The target is a PqqD family protein from Bacillus, possibly a single domain of it.

Target sequence: MLRILLNKDLLVYEENNEMILINMVKNKFYALDYMGTVIWKEIVREKNVKKIIEYICNEFNAEYQEVEDDILNFIFELKKAGVIKIA

The binder is an antibody Fv, numbered sequentially along each chain.

Starting design: VH: QVQLVQSGAEVKKPGSSVKVSCKASGGSISDYTISWVRQAPGQGLEYLGWIAPDLGFVKYNEKFKGRVTITADKSTSTAYMELSSLRSEDTAVYYCARAEKWISYGHLGLDYWGQGTMVTVSS VL: DVVMTQSPLSLPVTLGQPASISCRSSQSLLGFRGDNSLYWFQQRPGQSPRRLIYKASNRASGVPDRFSGSGSGTDFTLKISRVEAEDVGVYYCMQSFLRPPTFGQGTKLEIK

Predicted complex (target, then binder):
């Protein structure tokens, strides 16, 4: 079961249900749209990938397969960007 | 510039197996997802599966479940697709492809493709 | 599996004229995030496929602006505003909304 570790040097700015993540060490910015912001907030609260997928499925009445692929791709991109680590 | 270089053409007998390699040059496959797609002669494209090497996840088209195995070796930046119990219908060009980085989150599709590997299954 | 149906399957076009290719899916490709998971690829003779359009309407990097994509839900269109000789090849739509990703049959574009 995959678990998410947050980058400790990350600042978060939220406006209009969108978010900017600021990597303090690298002085870089990452923008999240509305849905990216929703998913990020769930990642912060629940770091177990399977439980995040289940939450989104229930919250948006969406099919598990669609959500699984989307969340895994999103997590993969966050990891590539240095925003999270996977344990 | 990252390129995907595939292994050479193969001729196989029915009932045997084939393993096609896909090496990422100029970069690491740990930074990408790698998908496998095939194309029978004169036919369209058919998806086999994908792997996220850094996360250790693999997903298959259920049509091929039990016959296809997709793996990766991060140390050599190489992905592999093995198809077993070959039939004449498996004669095709096999492609690996990767996803382009997304500015927002989500999968952007298959942005770079390998050159293809012809696999011929004949008695 | 989601069935992708392309029309026409053969498209002869006069050089410099517009071309239009239709793609219809057997079910909606509109995801919970509001994006359509629909992609267009070009395969020139003897070459690997090349991505043209992602998420129904976004042109991929390095693709000329004469290519455009439109549509939502089940009906999608690829347009070429003025066909050039280099545009000869087979065009495929692909969905990645539900597993497995599936492709249309292909549309062969030729200069007449």
């Amino acid at each position: 079961m995959l678990r998410i570790l947050l980058n400790k040097d990350l600042l978060v700015y939220e406006e209009n249900n969108e978010m900017i993540l600021i990597n303090m060490v690298k002085n870089k910015f990452y923008a999240l749209d509305y849905m990216g912001t929703v998913i990020w907030k769930e990642i912060v609260r629940e770091k177990n990938v399977k439980k995040i997928i289940e939450y989104i499925c229930n919250e948006f009445n969406a099919e598990y397969q669609e959500v699984e692929d989307d969340i895994l791709n999103f997590i993969f991109e966050l990891k590539k960007a240095g925003v999270i680590k996977i344990a | 510039q990252v390129q995907l270089v595939q292994s050479g053409a193969e001729v196989k007998k029915p009932g045997s197996s084939v393993k096609v390699s896909c090496k990422a040059s100029g970069g690491s496959i740990s930074d990408y997802t790698i998908s496998w797609v095939r194309q029978a002669p004169g036919q369209g494209l058919e998806y086999l599966g994908w792997i996220a090497p850094d996360l250790g996840f693999v997903k298959y088209n259920e049509k091929f479940k039990g016959r296809v195995t997709i793996t990766a070796d991060k140390s050599t930046s190489t992905a592999y697709m093995e198809l077993s119990s070959l039939r004449s219908e498996d004669t095709a060009v096999y492609y690996c492809a990767r996803a382009e980085k997304w500015i927002s989150y989500g999968h952007l599709g298959l942005d770079y493709w390998g050159q293809g590997t012809m696999v011929t299954v004949s008695s | 599996d989601v069935v992708m149906t392309q029309s026409p399957l053969s498209l002869p076009v006069t050089l410099g004229q517009p071309a239009s290719i239709s793609c219809r899916s057997s079910q909606s490709l509109l995801g919970f995030r509001g994006d359509n998971s629909l992609y267009w690829f070009q395969q020139r003779p003897g070459q690997s496929p090349r991505r043209l359009i992602y998420k129904a309407s976004n042109r991929a990097s390095g693709v000329p602006d004469r290519f455009s994509g439109s549509g939502s839900g089940t009906d999608f269109t690829l347009k070429i505003s003025r066909v050039e000789a280099e545009d000869v090849g087979v065009y495929y739509c692909m969905q990645s909304f539900l597993r497995p990703p599936t492709f249309g049959q292909g549309t062969k574009l030729e200069i007449k």

The site is largely helical. Its stretch from Gln65 to Lys80 runs from acidic residues (Glu66, Glu68, Asp69, Asp70) through hydrophobic ones (Leu72, Phe74, Phe76) to Lys79 and Lys80. All structures and binding outcomes here are computed, not measured. Each variant is made from, and compared with, the baseline, meaning the best design so far.

Problem: Which binds more tightly, the VL F32H/R99G variant or the baseline?

Solution: The baseline is predicted to. Its VL Phe32 nestles among target Met35, Ile56, Phe60 and Val67, while VL Arg99 forms salt bridges with target Glu68 and Asp69. Histidine is more polar and glycine has no side chain, so either change could hurt. The variant cannot be placed reliably on the target.

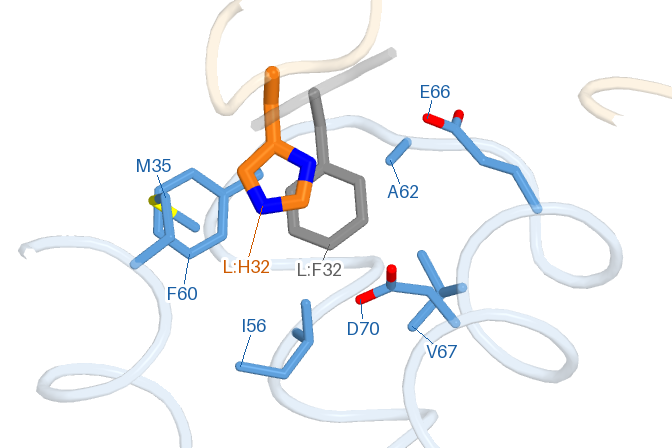
VL F32H, overlaid on the baseline pose near target Met35, Ile56 and Phe60, with the old side chain gray, the new one orange and target residues blue. The close-ups each come from a single predicted structure, whose polar contacts are dashed; the text counts only contacts that most of the models share.

Problem: What does VH F57W with VL F97E do to affinity?

Solution: It lowers predicted affinity. VH Phe57 rests against target Leu2 and Leu72, and VL Phe97 against target Glu66. The new contacts are uncertain, but tryptophan may crowd the leucines and glutamate may repel Glu66.

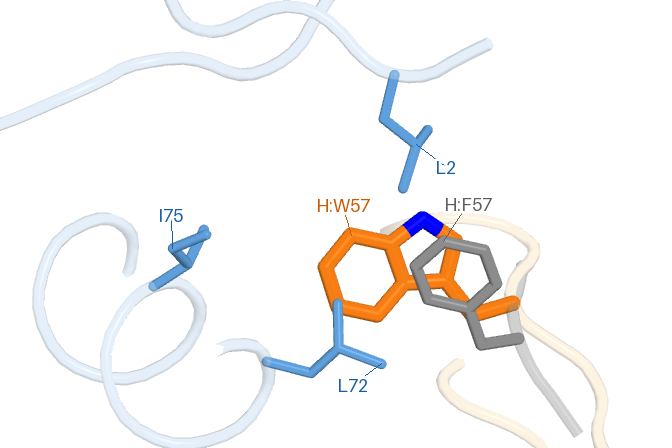
VH F57W with target Leu2, Leu72 and Ile75.

Problem: Would you expect VH D54L/Y105I to help engagement?

Solution: No, modelled engagement is about the same, and the baseline stays. VH Leu54 gives up a salt bridge to target Lys79 but lies against it and Phe76. VH Ile105 loses tyrosine's hydrogen bond to the target Gly36 backbone and only grazes Asp70 and Phe74. New packing, including VL Leu98 against target Glu63, may offset the losses.

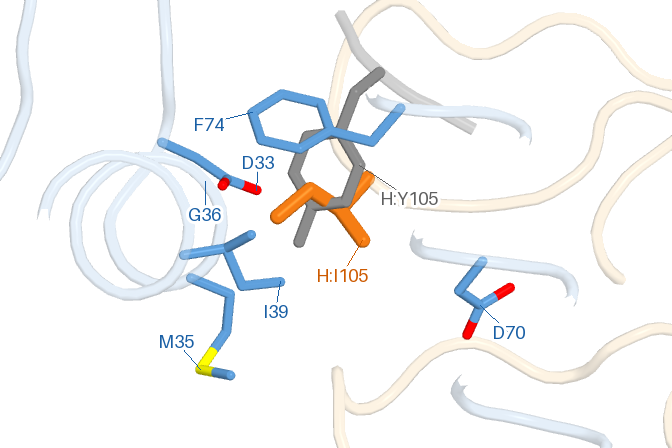
VH Y105I with target Gly36, Asp70 and Phe74.

Problem: Would VH Y32F/Y105W loosen the binder's hold?

Solution: No, the predicted hold is much the same, so neither substitution is kept. VH position 32 loses a marginal contact with target Phe76. VH Trp105 covers target Met35, Gly36 and Phe74, perhaps compensating for the lost hydrogen bond and for lost packing between VL Arg33 and target Asp70.

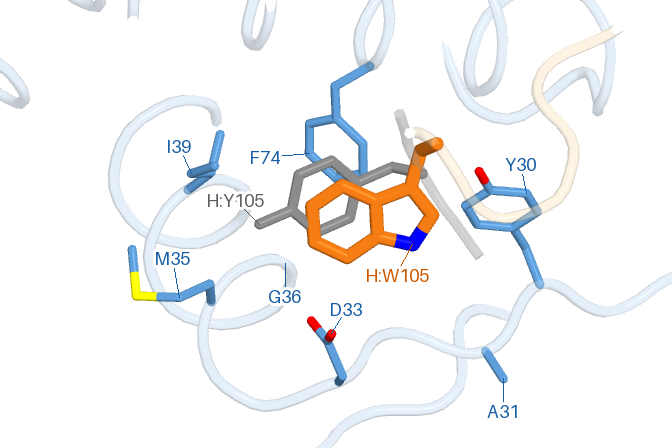
VH Y105W with target Met35, Gly36 and Phe74.

Problem: Should I expect VL F32R/F97G to boost binding?

Solution: No, expect a decline. VL Arg32 would bring a charge into a largely hydrophobic pocket, and VL Gly97 removes the ring lying against target Glu66. Both explanations are inferences, since no dependable structure of the complex emerges.

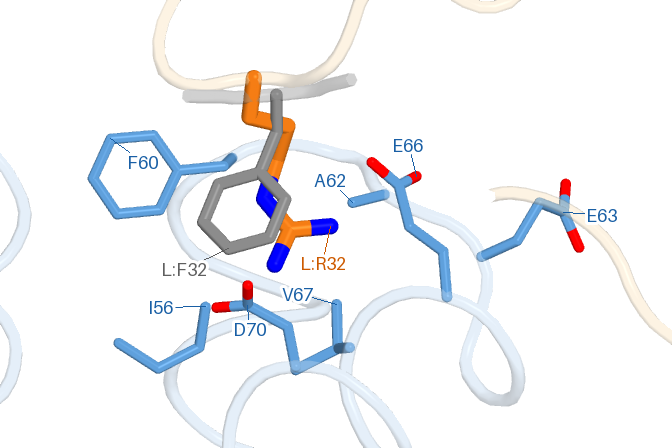
VL F32R, overlaid on the baseline pose near target Ile56, Phe60 and Val67.

Problem: Does the baseline or the variant with VH K101A and VL R99Q bind more tightly?

Solution: The baseline, by prediction. VH Lys101 only brushes target Glu77 and Lys80, whereas VL Arg99 pairs with target Glu68 and Asp69. Neutral glutamine cannot make those salt bridges, which seems the likelier cost, though the variant's placement is unresolved.

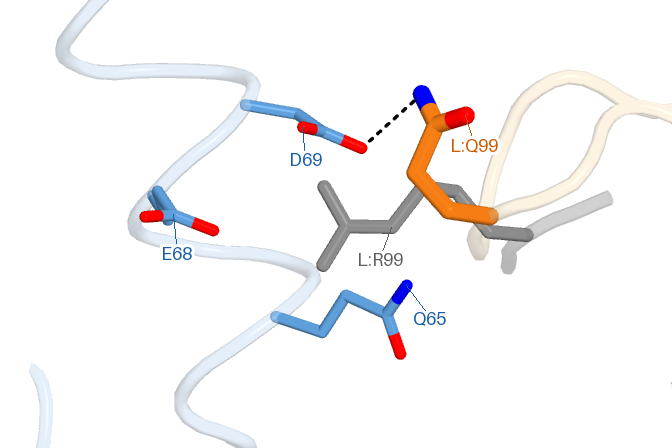
VL R99Q with target Gln65, Glu68 and Asp69.

Problem: How does VL F32Y/R33I affect affinity?

Solution: Computed affinity falls. VL Tyr32 adds a hydroxyl that the pocket may not accommodate, and VL Ile33 cannot keep arginine's salt bridge to target Asp70. The new contacts cannot be trusted, and neither substitution is tested alone.

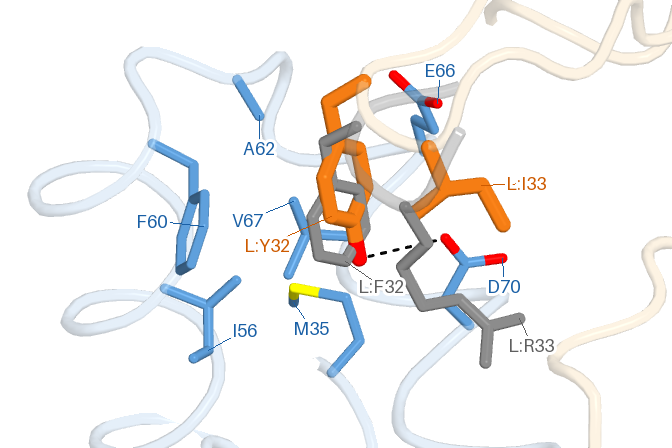
VL F32Y/R33I with target Met35, Phe60 and Asp70.

Problem: Would VH Y32M with VL F32H help the binder engage?

Solution: No, it is expected to hinder engagement. VH Tyr32 hardly reaches target Phe76, while VL Phe32 is well surrounded. Although the binding mode is unclear, this again suggests that histidine is a poor replacement for the hydrophobic ring.

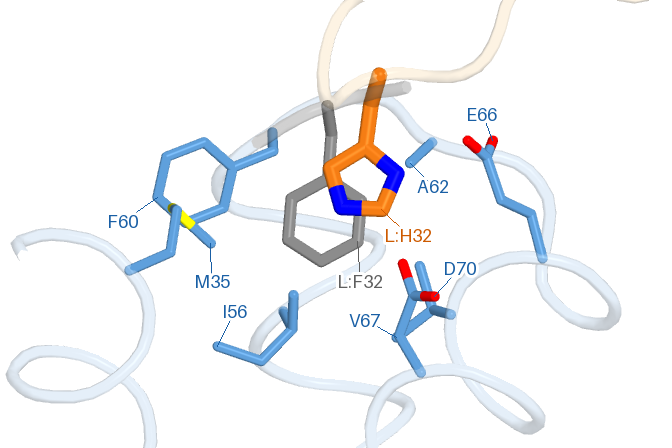
VL F32H with target Met35, Ile56 and Val67.

Problem: Would you expect VL F97R/R99Y to loosen the hold?

Solution: Yes, the modelled hold loosens, and no reliable arrangement is found. VL Arg97 replaces a ring beside target Glu66 and might suit that acid, but VL Tyr99 lacks the charge to pair with target Glu68 and Asp69. An arginine nearby apparently does not make up for it.

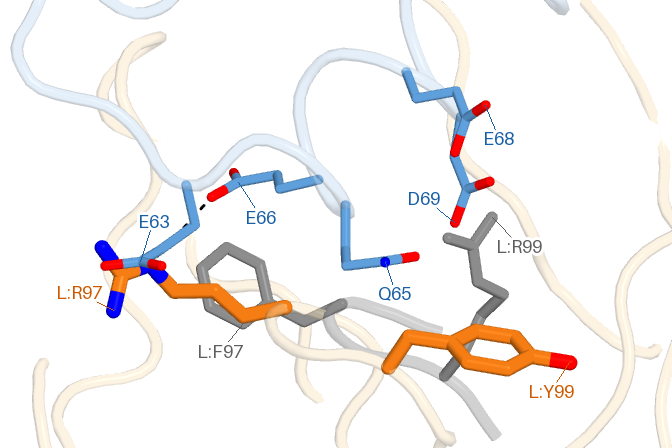
VL F97R/R99Y with target Glu66, Glu68 and Asp69.

Problem: Is VH K101G/I103T likely to boost binding?

Solution: Yes, a boost is predicted, and this variant becomes the baseline. VH Ile103 has no lasting contact, but the smaller, polar threonine meets target Asp69 and hydrogen-bonds to Asn73. VH Gly101 skims target Phe76 and removes a positive charge near Lys80, while VH Leu55 gains contact with target Leu2. The hydrogen bond is a plausible contributor, though either substitution may matter.

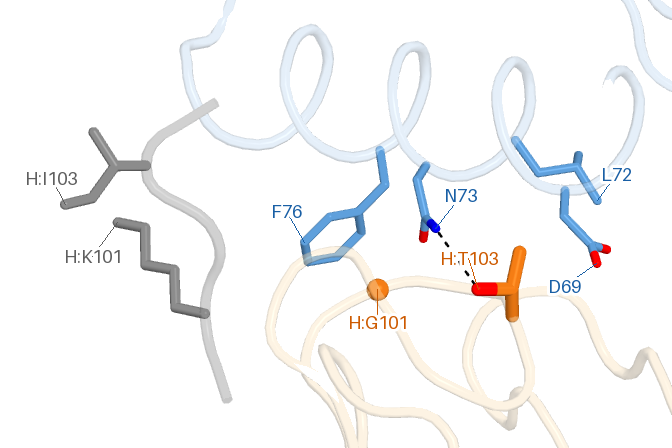
VH K101G/I103T with target Asp69, Asn73 and Phe76, the old binder overlaid on the new pose.

Problem: Compare VH D54E/G106E with the baseline: which binds more tightly?

Solution: The baseline, by a large predicted margin. VH Asp54 pairs with target Lys79 and VH Gly106 lightly touches target Asn73, but neither glutamate finds a steady partner. Since the D54L variant tolerates losing that salt bridge, suspicion falls on VH Glu106, which adds bulk and negative charge near an acidic surface.

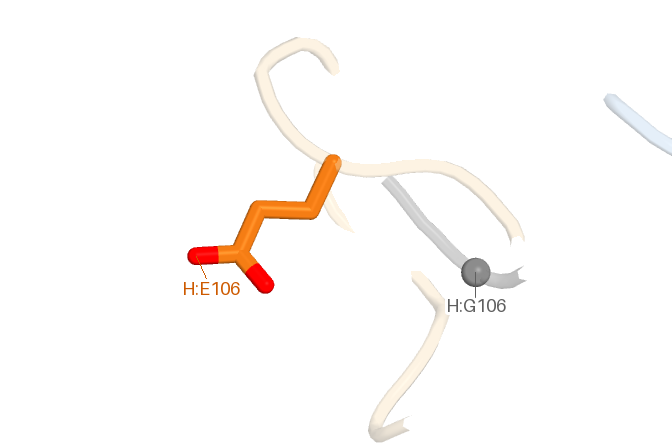
VH G106E, the old binder overlaid on the new pose, with no target residue near enough to draw.

Problem: Tell me what VH F57V with VL F97K does to affinity.

Solution: It raises predicted affinity, and both substitutions carry forward. VH Val57 still meets target Leu72, though it and VH Leu55 let go of target Leu2. VL Lys97 lies against target Glu66 as phenylalanine does, and its charge may help even without a salt bridge. Elsewhere, VH Trp50 reaches target Leu72 and VH His107 gains a backbone hydrogen bond with target Asn73.

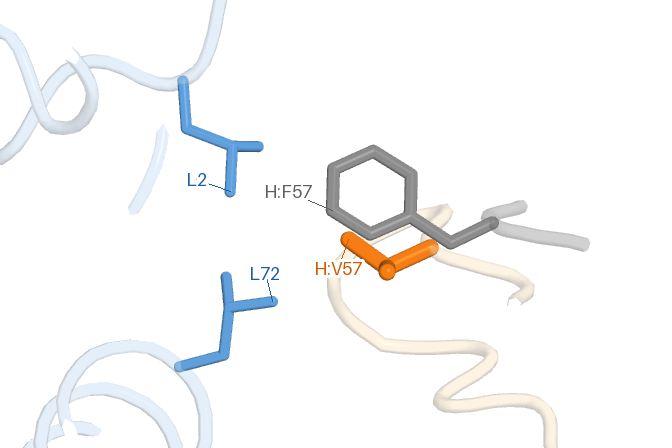
VH F57V with target Leu2 and Leu72.

Problem: Should VH A52I/W102G help the binder engage the target?

Solution: Yes, it is expected to help, and it becomes the baseline. VH Ile52 reaches target Phe76, where alanine makes no steady contact. VH Gly102 trades tryptophan's contact with target Tyr30 for a backbone hydrogen bond to Asn73, perhaps because the loop bends more freely. The recently gained VH Trp50 and His107 contacts disappear.

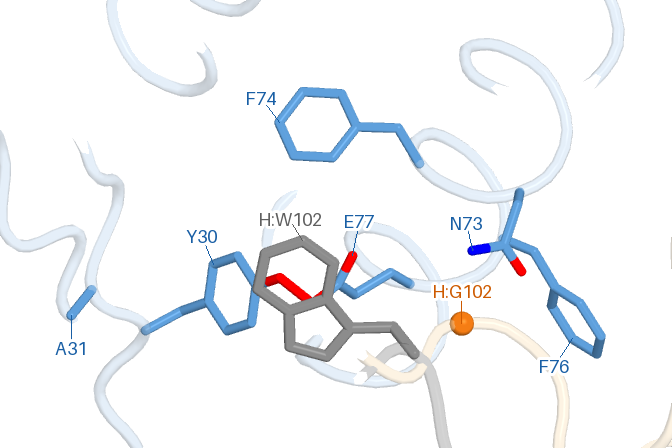
VH W102G with target Tyr30 and Asn73.

Problem: Would VH G102K with VL R99K loosen the hold?

Solution: Yes, the predicted hold loosens greatly. VH Lys102 loses the bond to target Asn73 and merely grazes Glu77. VL Lys99 contacts target Gln65 but bridges to neither Glu68 nor Asp69, suggesting that arginine's broad, forked tip matters beyond its charge. VH His107 also leaves target Asp69, while VH Thr103 picks up target Tyr30. Either substitution could drive the decline.

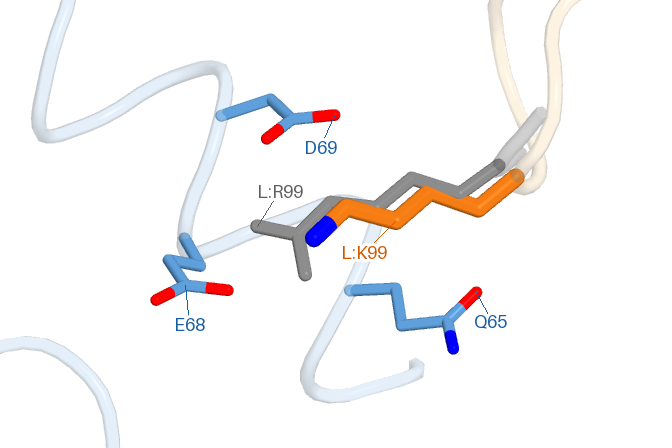
VL R99K with target Gln65, Glu68 and Asp69.

Problem: Should I expect a boost from VH V57W/K59D?

Solution: No, expect a steep decline in binding. VH Asp59 would confront target Glu68 with a like charge where lysine forms a salt bridge, and VH Trp57 may be too bulky beside target Leu72. The complex is too uncertain to confirm either idea.

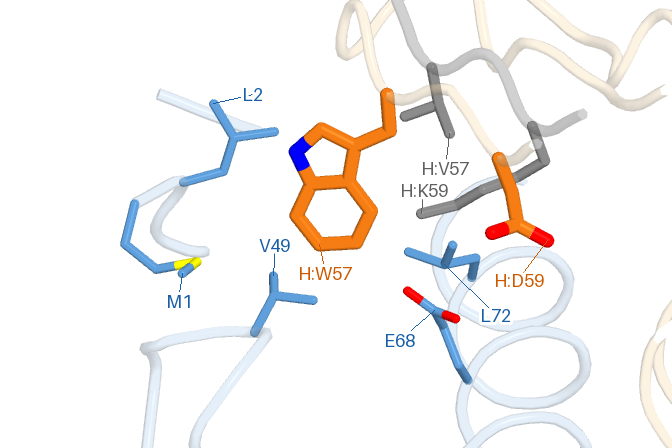
VH V57W/K59D with target Leu2, Glu68 and Leu72.

Problem: Which is the tighter binder, VH D31S/G101K or the baseline?

Solution: Neither; they look equivalent in prediction, and the baseline stays. VH Lys101 loses glycine's backbone hydrogen bond to target Lys80, while VH Ser31 makes one in place of aspartate's glancing contact. Other shifts may also cancel: VH Trp50 and Leu55 gain target Leu72 and Ile75, as VH Gly102 loses its bond to target Asn73 and VH His107 leaves target Asp69.

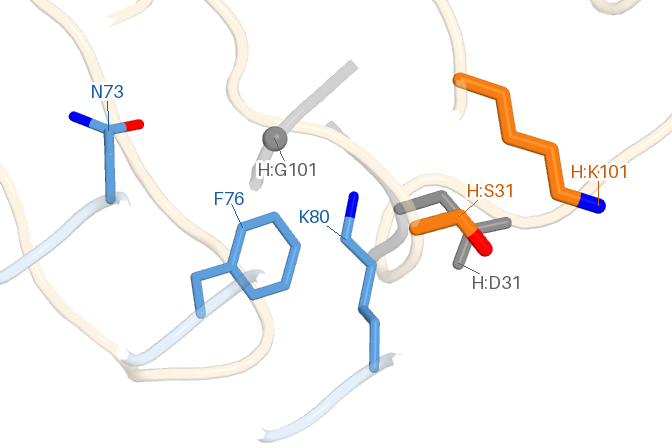
VH D31S/G101K with target Asn73, Phe76 and Lys80.

Problem: What happens to affinity with VH G102N/T103H?

Solution: Computed affinity rises, and both substitutions are kept. In the baseline, VH Thr103 now only brushes target Asn73. Histidine instead lies against target Phe74 and Glu77, hydrogen-bonding to the latter through both backbone and side chain. This may outweigh the lost backbone bond at VH position 102, where asparagine just skims target Asn73 and Glu77. VH Trp50 also gains contact with target Asp69.

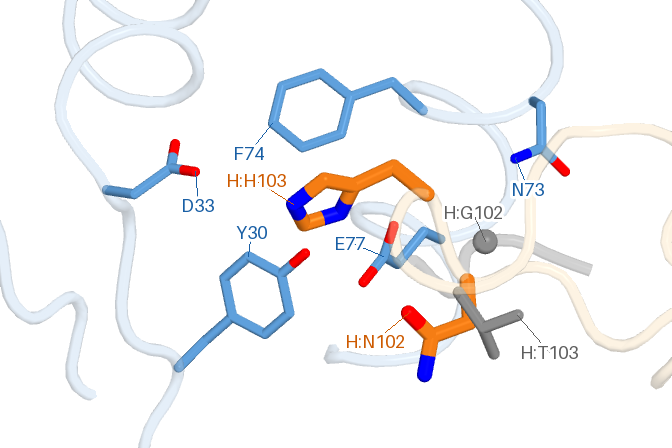
VH G102N/T103H with target Asn73, Phe74 and Glu77, the old binder overlaid on the new pose.

This variant ranks best overall and is predicted to bind far better than the start. It carries VH A52I/F57V/K101G/W102N/I103H and VL F97K.

Final design: VH: QVQLVQSGAEVKKPGSSVKVSCKASGGSISDYTISWVRQAPGQGLEYLGWIIPDLGVVKYNEKFKGRVTITADKSTSTAYMELSSLRSEDTAVYYCARAEGNHSYGHLGLDYWGQGTMVTVSS VL: DVVMTQSPLSLPVTLGQPASISCRSSQSLLGFRGDNSLYWFQQRPGQSPRRLIYKASNRASGVPDRFSGSGSGTDFTLKISRVEAEDVGVYYCMQSKLRPPTFGQGTKLEIK

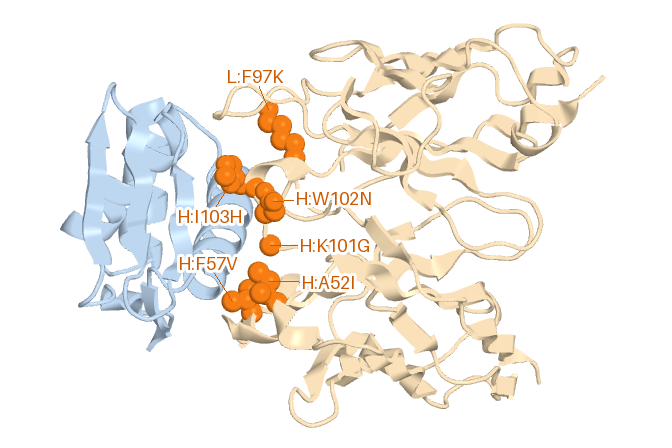
The whole final complex, with the target pale blue, the binder pale orange and side chains that differ from the start as orange spheres.

Because the substitutions come in pairs, the preference at any single position is an inference. The predictions favor phenylalanine at VL 32, in the pocket by target Met35, Ile56 and Val67. They also favor positive side chains along the target's acidic stretch: VL Arg99 for Glu68 and Asp69, VL Arg33 for Asp70, VH Lys59 for Glu68 and VL Lys97 beside Glu66. Aliphatic VH Ile52, Leu55 and Val57 suit target Leu72 and Phe76. At VH 103, a ring that can hydrogen-bond suits target Phe74 and Glu77, with a compact residue preceding it at VH 102.

VH 31, 101 and 105 appear more tolerant, and the salt bridge from VH Asp54 seems replaceable. The predictions disfavor more polar replacements at VL 32, losing arginine at VL 99 even to lysine, tryptophan at VH 57, and acidic side chains at VH 59, VH 106 or VL 97.